The binder, a nanobody, covers a helical face of a DUF458 domain-containing protein from an unclassified Caudoviricetes phage, along with the neighbouring strand. Methionines and tyrosines make much of this surface greasy, with polar residues mixed in.

Target: MLRTAVLEEVRAYLGTVSEESRVYIGCDSSRHKDRDGNWMANYTTAIVVHNIDENGLGHGCRVFCDTHKLQDYDQRHDRPAMRMMQEAYHAVEAYQQLEDELIMREVEVHLDVNADPKHGSNCAMSMTMGYVRGVTGRDVMIKPDAFAASYAADHAVRGKFRVLQ

Starting nanobody: DVQLVESGGGLVQPGGSLRLSCAASGDISSFNFTGWYRQAPGKQRELVATIFSNGYTAYADSVKGRFTISRDNAKNTVYLQMNSLRPEDTAVYYCNAVRTGPDGLFASYWGQGTLVTVSS

Predicted complex (target, then binder):
């Protein structure tokens, strides 16, 4: 779930741009060890708004990010499938928090889903894509074309905004 | 902290049915999603089925049409109805649940597992 401050910023910005503007929602995760050697997973949701005016002219992109951490990450479990489920959940939850603002706009959902054949990732990938499409009714993009998920991976802890054409 | 306890495993013949239960010590309506995983000997743990807080359900292709996940919030229990069981369904089945805390951190909870054996 997007934190209230991030959600309010996104809603305020969407109120300043035309309904021709396009929105891309992505989620990605990363693993690292903390100072004590415990595995941590970060889940970053990115909202990318491509500002398009009522004449169809683009005015760049604005990126909003929010990150959630998971501490109880057990190495004995199937981490790729669990991470895919959590990424899909975060993307859908963010969509649902913004659904009133998005109803008249084109929206695309991007998942940072890596096809890893040895983990049964095709199964988890099919489940997550089906979940996103089934709940949101929107187009779903996976790697390598899922740029909103790549922005989440690149900007997870910084919260920086970028302008894209 | 939440504890998850699986039950309902056992020995069953091919084509038979079992119903697994995952009882939570806390309010399962507070979980963002709950799911079932399984692990056969010498294999990696794999996702079987998930139920999300909004009621949406998802299944692995290998079990679709045979298994049904459901939730009873009043009993704090998630179920896996397994029909048309096959020898390749033999595994330890684990319940998993994920909840977002007030600080925005996720907490992941696992049960200790229940063994399902499908054998003639």
């Amino acid at each position: 779930m997007l934190r209230t401050a991030v959600l309010e910023e996104v809603r305020a910005y969407l109120g300043t741009v035309s309904e021709e503007s396009r929105v891309y929602i992505g989620c990605d995760s990363s693993r690292h060890k903390d100072r004590d050697g415990n595995w941590m997973a970060n889940y970053t949701t990115a909202i990318v708004v491509h500002n398009i005016d009522e004449n169809g002219l683009g005015h760049g992109c604005r990126v909003f990010c929010d990150t959630h951490k998971l501490q109880d990450y057990d190495q004995r479990h199937d981490r790729p499938a669990m991470r895919m489920m959590q990424e899909a959940y975060h993307a859908v939850e963010a969509y649902q928090q913004l659904e009133d603002e998005l109803i008249m706009r084109e929206v695309e959902v991007h998942l940072d889903v890596n096809a890893d054949p040895k983990h049964g990732s095709n199964c988890a990938m099919s489940m997550t894509m089906g979940y996103v499409r089934g709940v949101t009714g929107r187009d779903v993009m996976i790697k390598p074309d899922a740029f909103a998920a790549s922005y989440a991976a690149d900007h997870a802890v910084r919260g920086k905004f970028r302008v894209l054409q | 902290d939440v504890q998850l306890v699986e039950s309902g495993g056992g020995l069953v013949q091919p084509g038979g049915s079992l119903r697994l239960s995952c009882a939570a010590s806390g309010d399962i309506s507070s979980f963002n999603f709950t799911g079932w995983y399984r692990q056969a000997p010498g294999k990696q743990r794999e996702l079987v089925a998930t139920i999300f807080s909004n009621g949406y359900t998802a299944y692995a292709d290998s079990v679709k049409g045979r298994f049904t996940i459901s939730r009873d919030n009043a009993k704090n229990t998630v179920y896996l109805q397994m029909n048309s069981l096959r020898p390749e369904d033999t595994a330890v089945y684990y319940c998993n649940a994920v909840r977002t805390g007030p600080d925005g951190l996720f907490a992941s909870y696992w049960g200790q597992g229940t063994l399902v054996t499908v054998s003639s």

Structures and outcomes here are all predictions, with no measured affinities behind them. Numbering runs sequentially along each chain, not by an antibody scheme. Every edit is to the binder, and each step is compared with the current lead, initially the starting design.

The first step combines p.Tyr56Ile in CDR2 with p.Val98Asp in CDR3. Tyr56 hydrogen-bonds to the backbone of target Gly130 and rests against Tyr131 and Val135, while Val98 only grazes target Gln86. Predicted affinity decreases sharply, and the variant cannot be placed reliably. Isoleucine cannot make that hydrogen bond, and aspartate brings a charge to the interface, so either could be responsible.

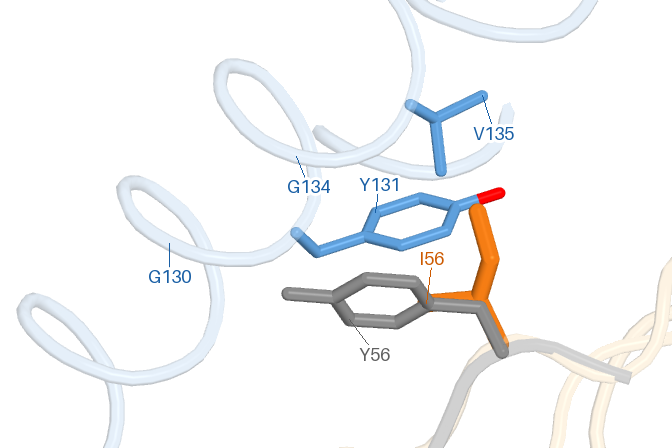
p.Tyr56Ile, laid onto the earlier pose near target Gly130, Tyr131 and Val135, with the old side chain gray, the new one orange and target residues blue. Here and below, any dashes link polar atoms that lie close in one sampled model; a bond that most other predictions lack is treated as absent in the text.

Next come p.Phe52Leu in CDR2 and p.Ser108Val in CDR3. Phe52 nestles among target Met85, Tyr89 and Tyr131; Ser108 brushes target Leu70, Asp72 and Met82. The pair ranks far worse, with no dependable binding mode. Leucine may fill the space between the tyrosines poorly, though the valine could also matter.

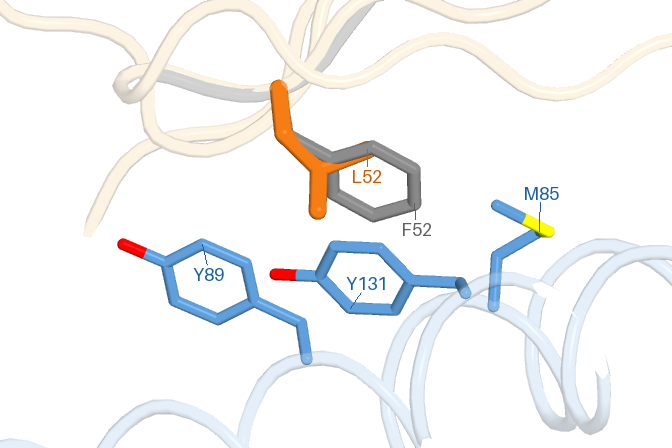
p.Phe52Leu, overlaid on the earlier pose with target Met85, Tyr89 and Tyr131.

In CDR1, p.Phe33Leu replaces a ring lying against target Met85, Gln86 and Tyr89. Predicted affinity decreases, and the pose becomes uncertain. Leucine is still hydrophobic, which suggests that the ring's size or flat face matters.

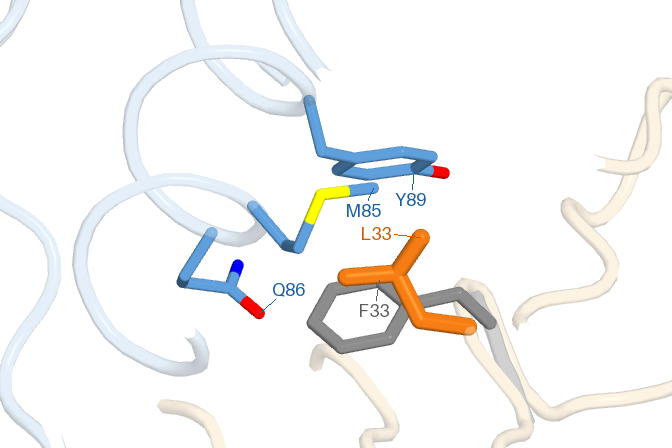
p.Phe33Leu beside target Met85, Gln86 and Tyr89.

The following step pairs p.Phe52Met with p.Asn54Tyr, both in CDR2. Phe52 has the contacts described above, and Asn54 skims target Gln96, Tyr131 and Val135. This ranks worse and yields no trustworthy complex. A flexible chain may substitute poorly for the ring, or the new tyrosine may crowd the edge of the site.

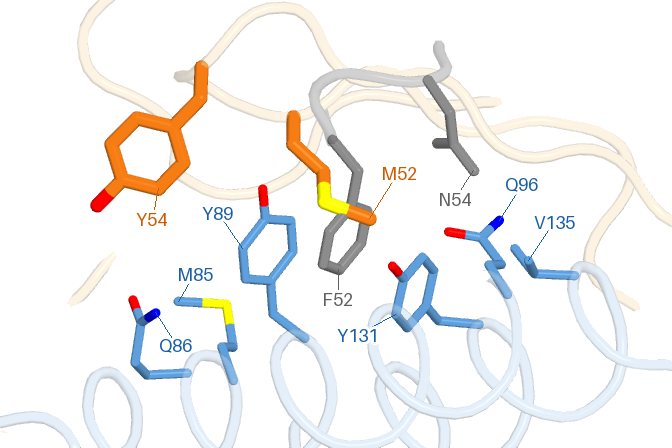
p.Phe52Met and p.Asn54Tyr among target Met85, Tyr89, Gln96 and Tyr131.

With p.Gly104Tyr, a side chain appears at a CDR3 position whose backbone hydrogen-bonds to target His68. Predicted affinity increases greatly, and this becomes the current lead. Tyr104 lies against target Arg3 and His68 and makes a backbone hydrogen bond with Lys69, which binder Phe106 now also leans on. Aromatic rings pair well with arginine and histidine, and this one probably covers surface that glycine leaves bare.

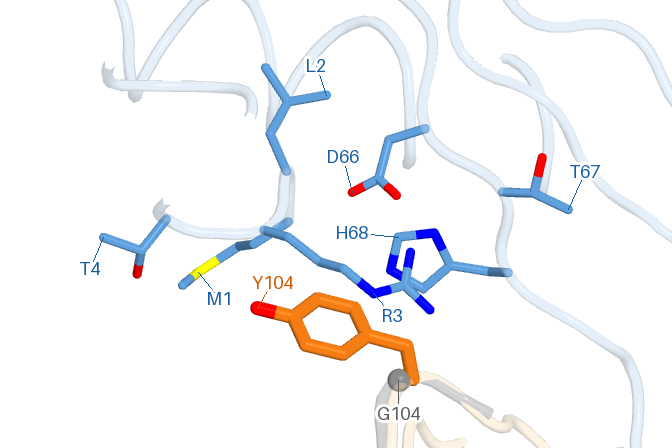
p.Gly104Tyr near target Arg3 and His68.

In the current lead, Asn32 of CDR1 hydrogen-bonds to target Gln86 and touches Tyr89. After p.Asn32Ile the design ranks better, and the edit is kept. Ile32 sits against both residues, so nonpolar contact seems to be worth more here than the hydrogen bond.

Other contacts shift too and may contribute. Binder Leu47 reaches target Ala124, and binder Ser108 meets target Leu70 and pairs with the Gln71 backbone. Meanwhile, binder Tyr104 loses its backbone bond to target Lys69, and binder Phe106 eases away from target Tyr43 and Lys69.

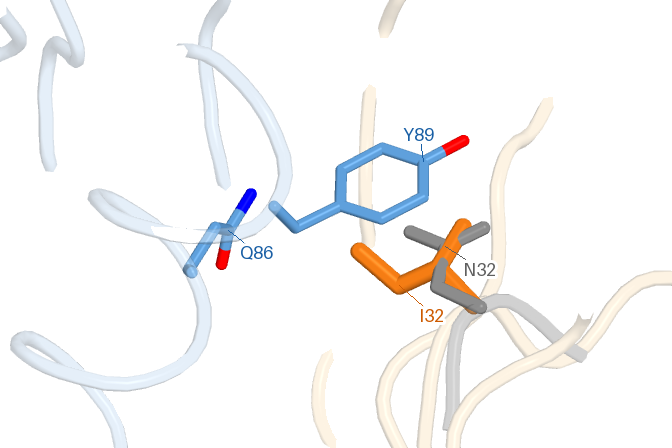
p.Asn32Ile beside target Gln86 and Tyr89.

Then p.Phe52Met returns, with p.Asn96Arg in CDR3. Phe52 now contacts target Met85 and Tyr131, and binder Asn96 touches target Met82. A large decrease in predicted affinity follows, with no reliable pose. A long, charged arginine may fit badly against methionine, but its effect cannot be separated from the loss of the ring.

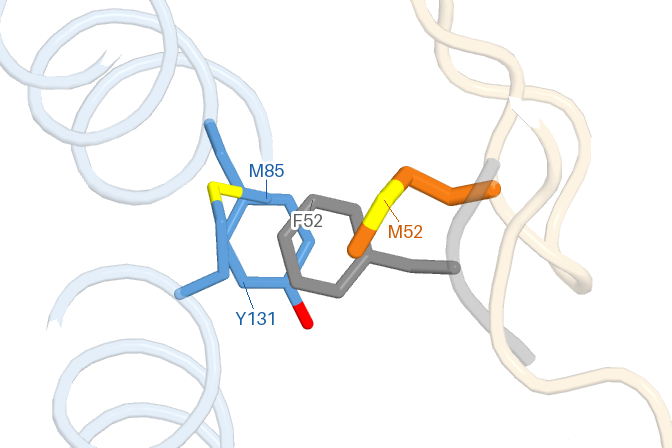
p.Phe52Met with target Met85 and Tyr131.

The next edits are p.Asn54Gln and p.Ala107Gly. Asn54 makes only glancing contact with target Tyr131 and Val135, and Ala107 in CDR3 rests on target Tyr73. Predicted affinity increases, and both edits carry forward. Gln54 hydrogen-bonds to target Gln96 and Tyr131 and lies along that tyrosine's ring, while Gly107 just brushes target Leu70. Binder Ser108 loses its backbone bond to target Gln71, and binder Trp110 leaves target Asp74. Glutamine's longer reach is a plausible explanation, although neither edit is tested alone.

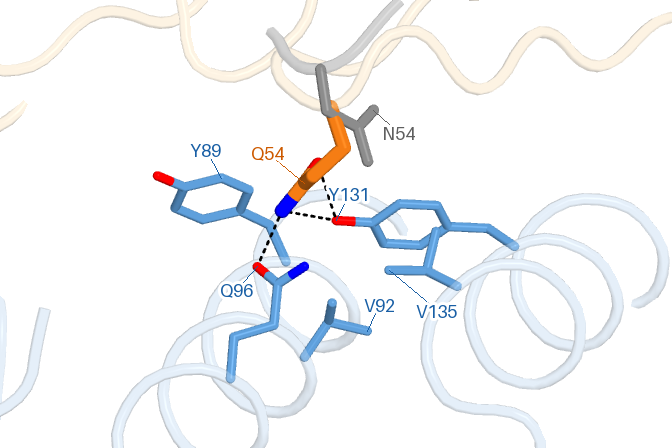
p.Asn54Gln near target Gln96, Tyr131 and Val135.

At p.Leu105Ile, the original CDR3 leucine touches target Lys69 and Gln71. The variant ranks about the same, so the current lead stays. Ile105 retains only the Gln71 contact, suggesting that the fit against Lys69 is not critical.

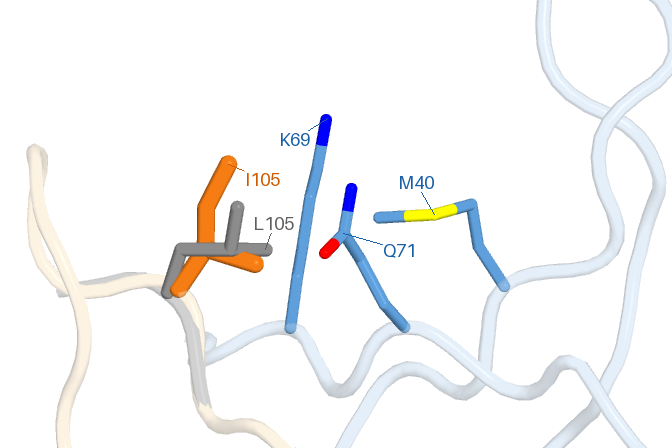
p.Leu105Ile with target Met40, Lys69 and Gln71.

Another step joins p.Ile32Asp to p.Ser108Leu. Ile32 lies against target Gln86 and Tyr89, and Ser108 now touches target Met82. Predicted affinity decreases steeply, and no convincing complex emerges. Partly burying an aspartate could be costly, as could fitting leucine into a serine's space.

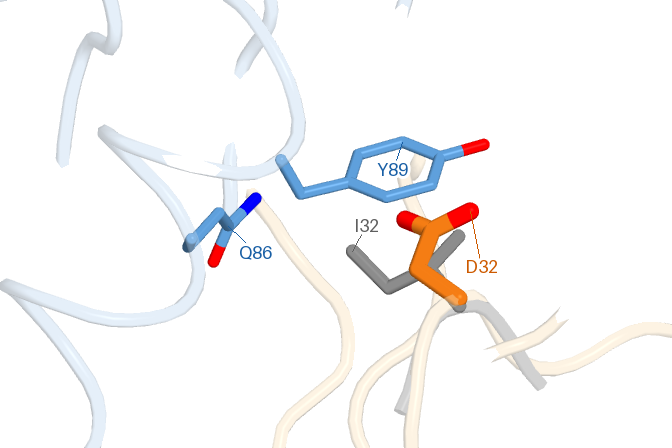
p.Ile32Asp, superimposed on the earlier pose with target Gln86 and Tyr89.

Now p.Ile32Asp accompanies p.Val98Thr, altering the same Gln86 and Tyr89 contacts along with a valine that rests on target Met82. The design ranks far worse. Asp32 hydrogen-bonds to target Gln86 and still touches Tyr89, but Thr98 only skims target Met82 and Gln86. Binder Leu105 and Phe106 lose contact with target Lys69 and His68, respectively. Neither the new bond nor the easing of a like-charge approach between binder Arg45 and target Arg79 appears to make up for the lost nonpolar contact.

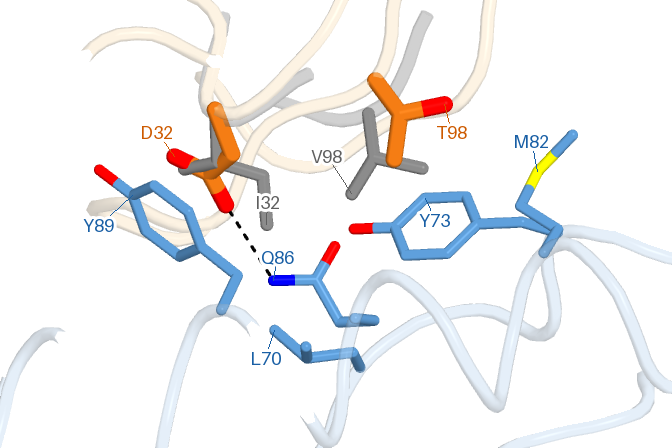
p.Ile32Asp and p.Val98Thr near target Met82, Gln86 and Tyr89.

Combining p.Ile32Asp with p.Phe33Leu changes CDR1 neighbours that together cover target Met82, Met85, Gln86 and Tyr89. Predicted affinity decreases greatly, leaving the binder's position unresolved. Both edits remove hydrophobic surface from the same helix, and both may contribute.

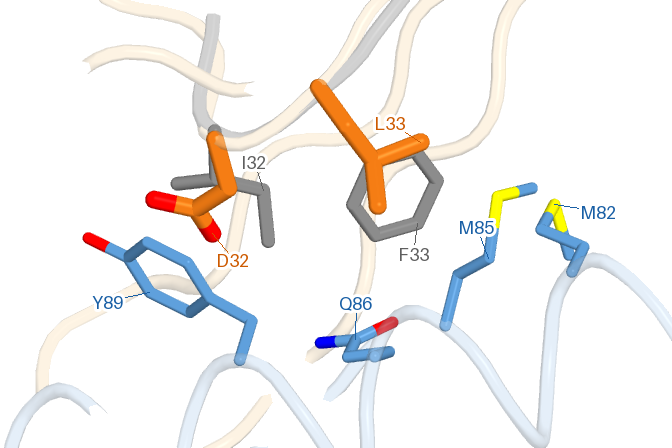
p.Ile32Asp and p.Phe33Leu, laid onto the earlier pose with target Met82, Met85, Gln86 and Tyr89.

Applied alone to the current lead, p.Phe33Leu replaces a ring spanning target Met82, Met85 and Gln86. It ranks far worse. Leu33 keeps Met85 and Gln86 but no longer reaches Met82, and binder Arg45 again moves away from target Arg79. As in the starting design, leucine seems too small for this spot.

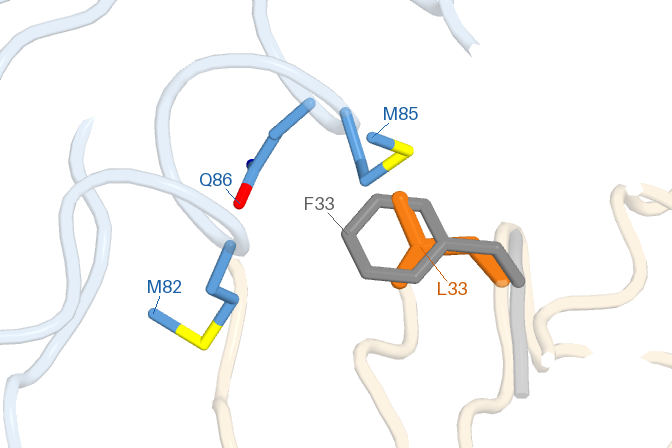
p.Phe33Leu against target Met82, Met85 and Gln86.

The pair p.Tyr56Glu and p.Gly107Asp comes next. Tyr56 bonds to the backbone of target Gly130 and covers that residue, Tyr131 and Val135; Gly107 lightly touches target Leu70. There is a large decrease in predicted affinity, and the pose cannot be trusted. Both edits put acids near nonpolar surface, and glutamate can neither replace the ring nor normally donate a hydrogen bond.

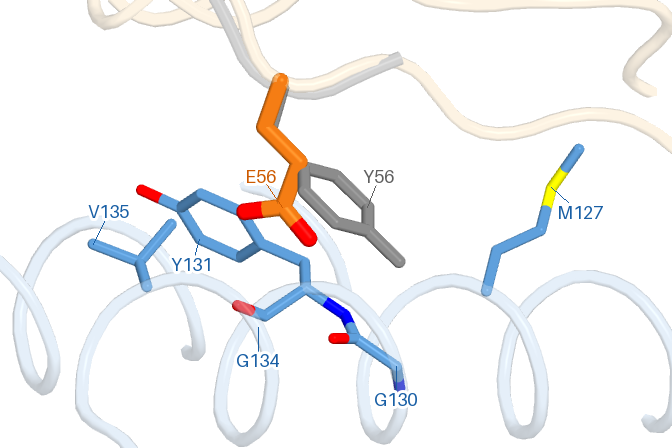
p.Tyr56Glu, overlaid on the earlier pose near target Met127, Gly130, Tyr131 and Val135.

On its own, p.Ile32Asp swaps out the isoleucine lying against target Gln86 and Tyr89. The result ranks far worse, without a reliable placement. The aspartate alone could therefore account for the decreases in its earlier pairings, probably because its charge is poorly accommodated against the tyrosine.

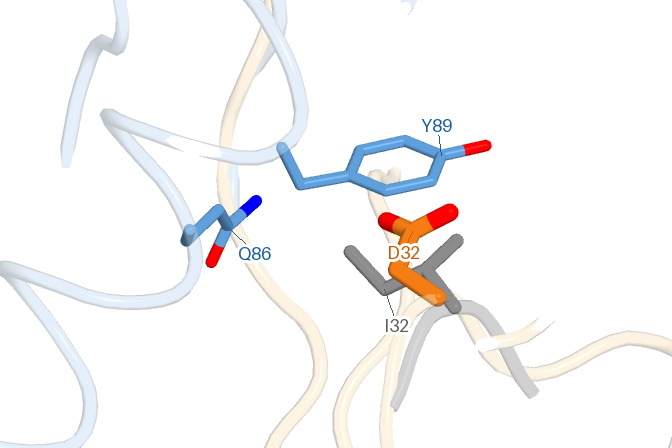
p.Ile32Asp, laid onto the earlier pose beside target Gln86 and Tyr89.

At the same position, p.Ile32Thr offers those two target residues a smaller, uncharged side chain that is still branched. Predicted affinity decreases sharply. Thr32 touches only Tyr89. Binder Tyr56 loses target Val135, binder Leu105 loses target Lys69, and binder Arg45 draws away from target Arg79. Charge is thus unlikely to be the whole story here, and isoleucine's nonpolar bulk seems to matter.

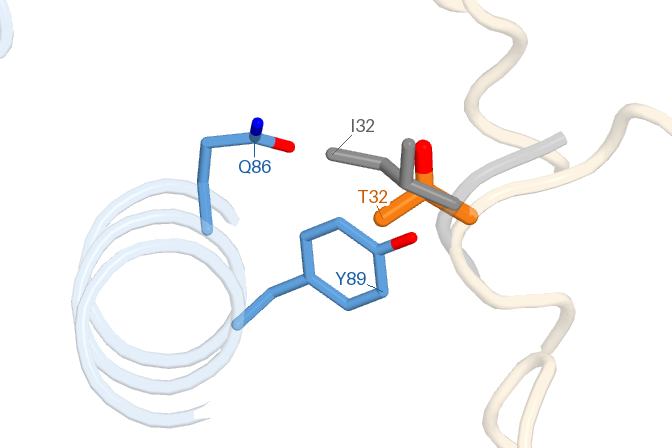
p.Ile32Thr beside target Gln86 and Tyr89.

In CDR2, p.Ser53Phe enlarges a residue that now only grazes target Tyr89. The variant ranks far worse, with no credible pose. The ring may crowd the helix or disturb the loop, but the contacts do not settle which.

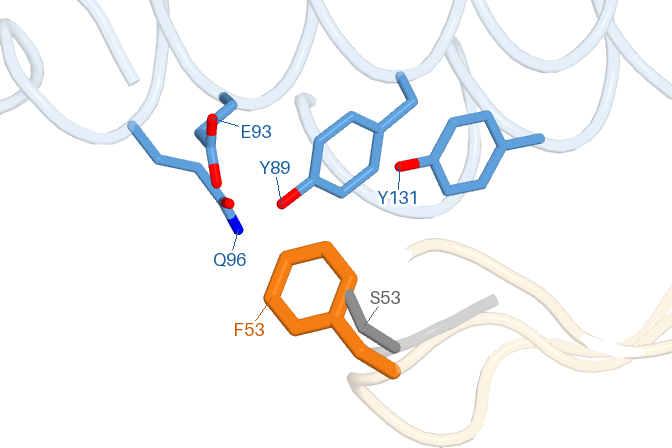
p.Ser53Phe, superimposed on the earlier pose near target Tyr89, Glu93, Gln96 and Tyr131.

The best design overall carries p.Asn32Ile, p.Asn54Gln, p.Gly104Tyr and p.Ala107Gly. It ranks far better than the start, and its interface is predicted with confidence.

Final nanobody: DVQLVESGGGLVQPGGSLRLSCAASGDISSFIFTGWYRQAPGKQRELVATIFSQGYTAYADSVKGRFTISRDNAKNTVYLQMNSLRPEDTAVYYCNAVRTGPDYLFGSYWGQGTLVTVSS

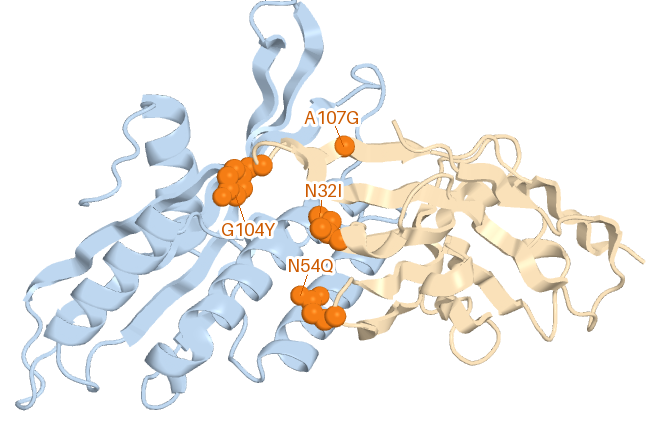
The final complex, with the target pale blue, the binder pale orange and side chains that differ from the start shown as orange spheres.

For this target, the predictions favor well-fitted hydrophobic cover over the helices. That means isoleucine at binder position 32 against target Gln86 and Tyr89, and phenylalanine at 33 over target Met82, Met85 and Gln86. Binder Phe52 and Tyr56 look worth keeping around target Tyr131, though neither is edited alone. Binder Leu47, Thr50 and Ala58 complete the cover over target Met85 and Met127, and a glutamine at binder position 54, gained together with Gly107, reaches polar partners at the rim.

Along the strand, the predictions favor tyrosine at binder position 104 against target Arg3 and His68. Binder Phe106, never edited, makes both ring contacts and backbone bonds there, while position 105 accepts leucine or isoleucine. The edits to avoid are aspartate or threonine at binder position 32, leucine at 33 and a bulky ring at 53. Adding charge beside the target's nonpolar patches also looks unfavorable, although most of that evidence comes from paired edits.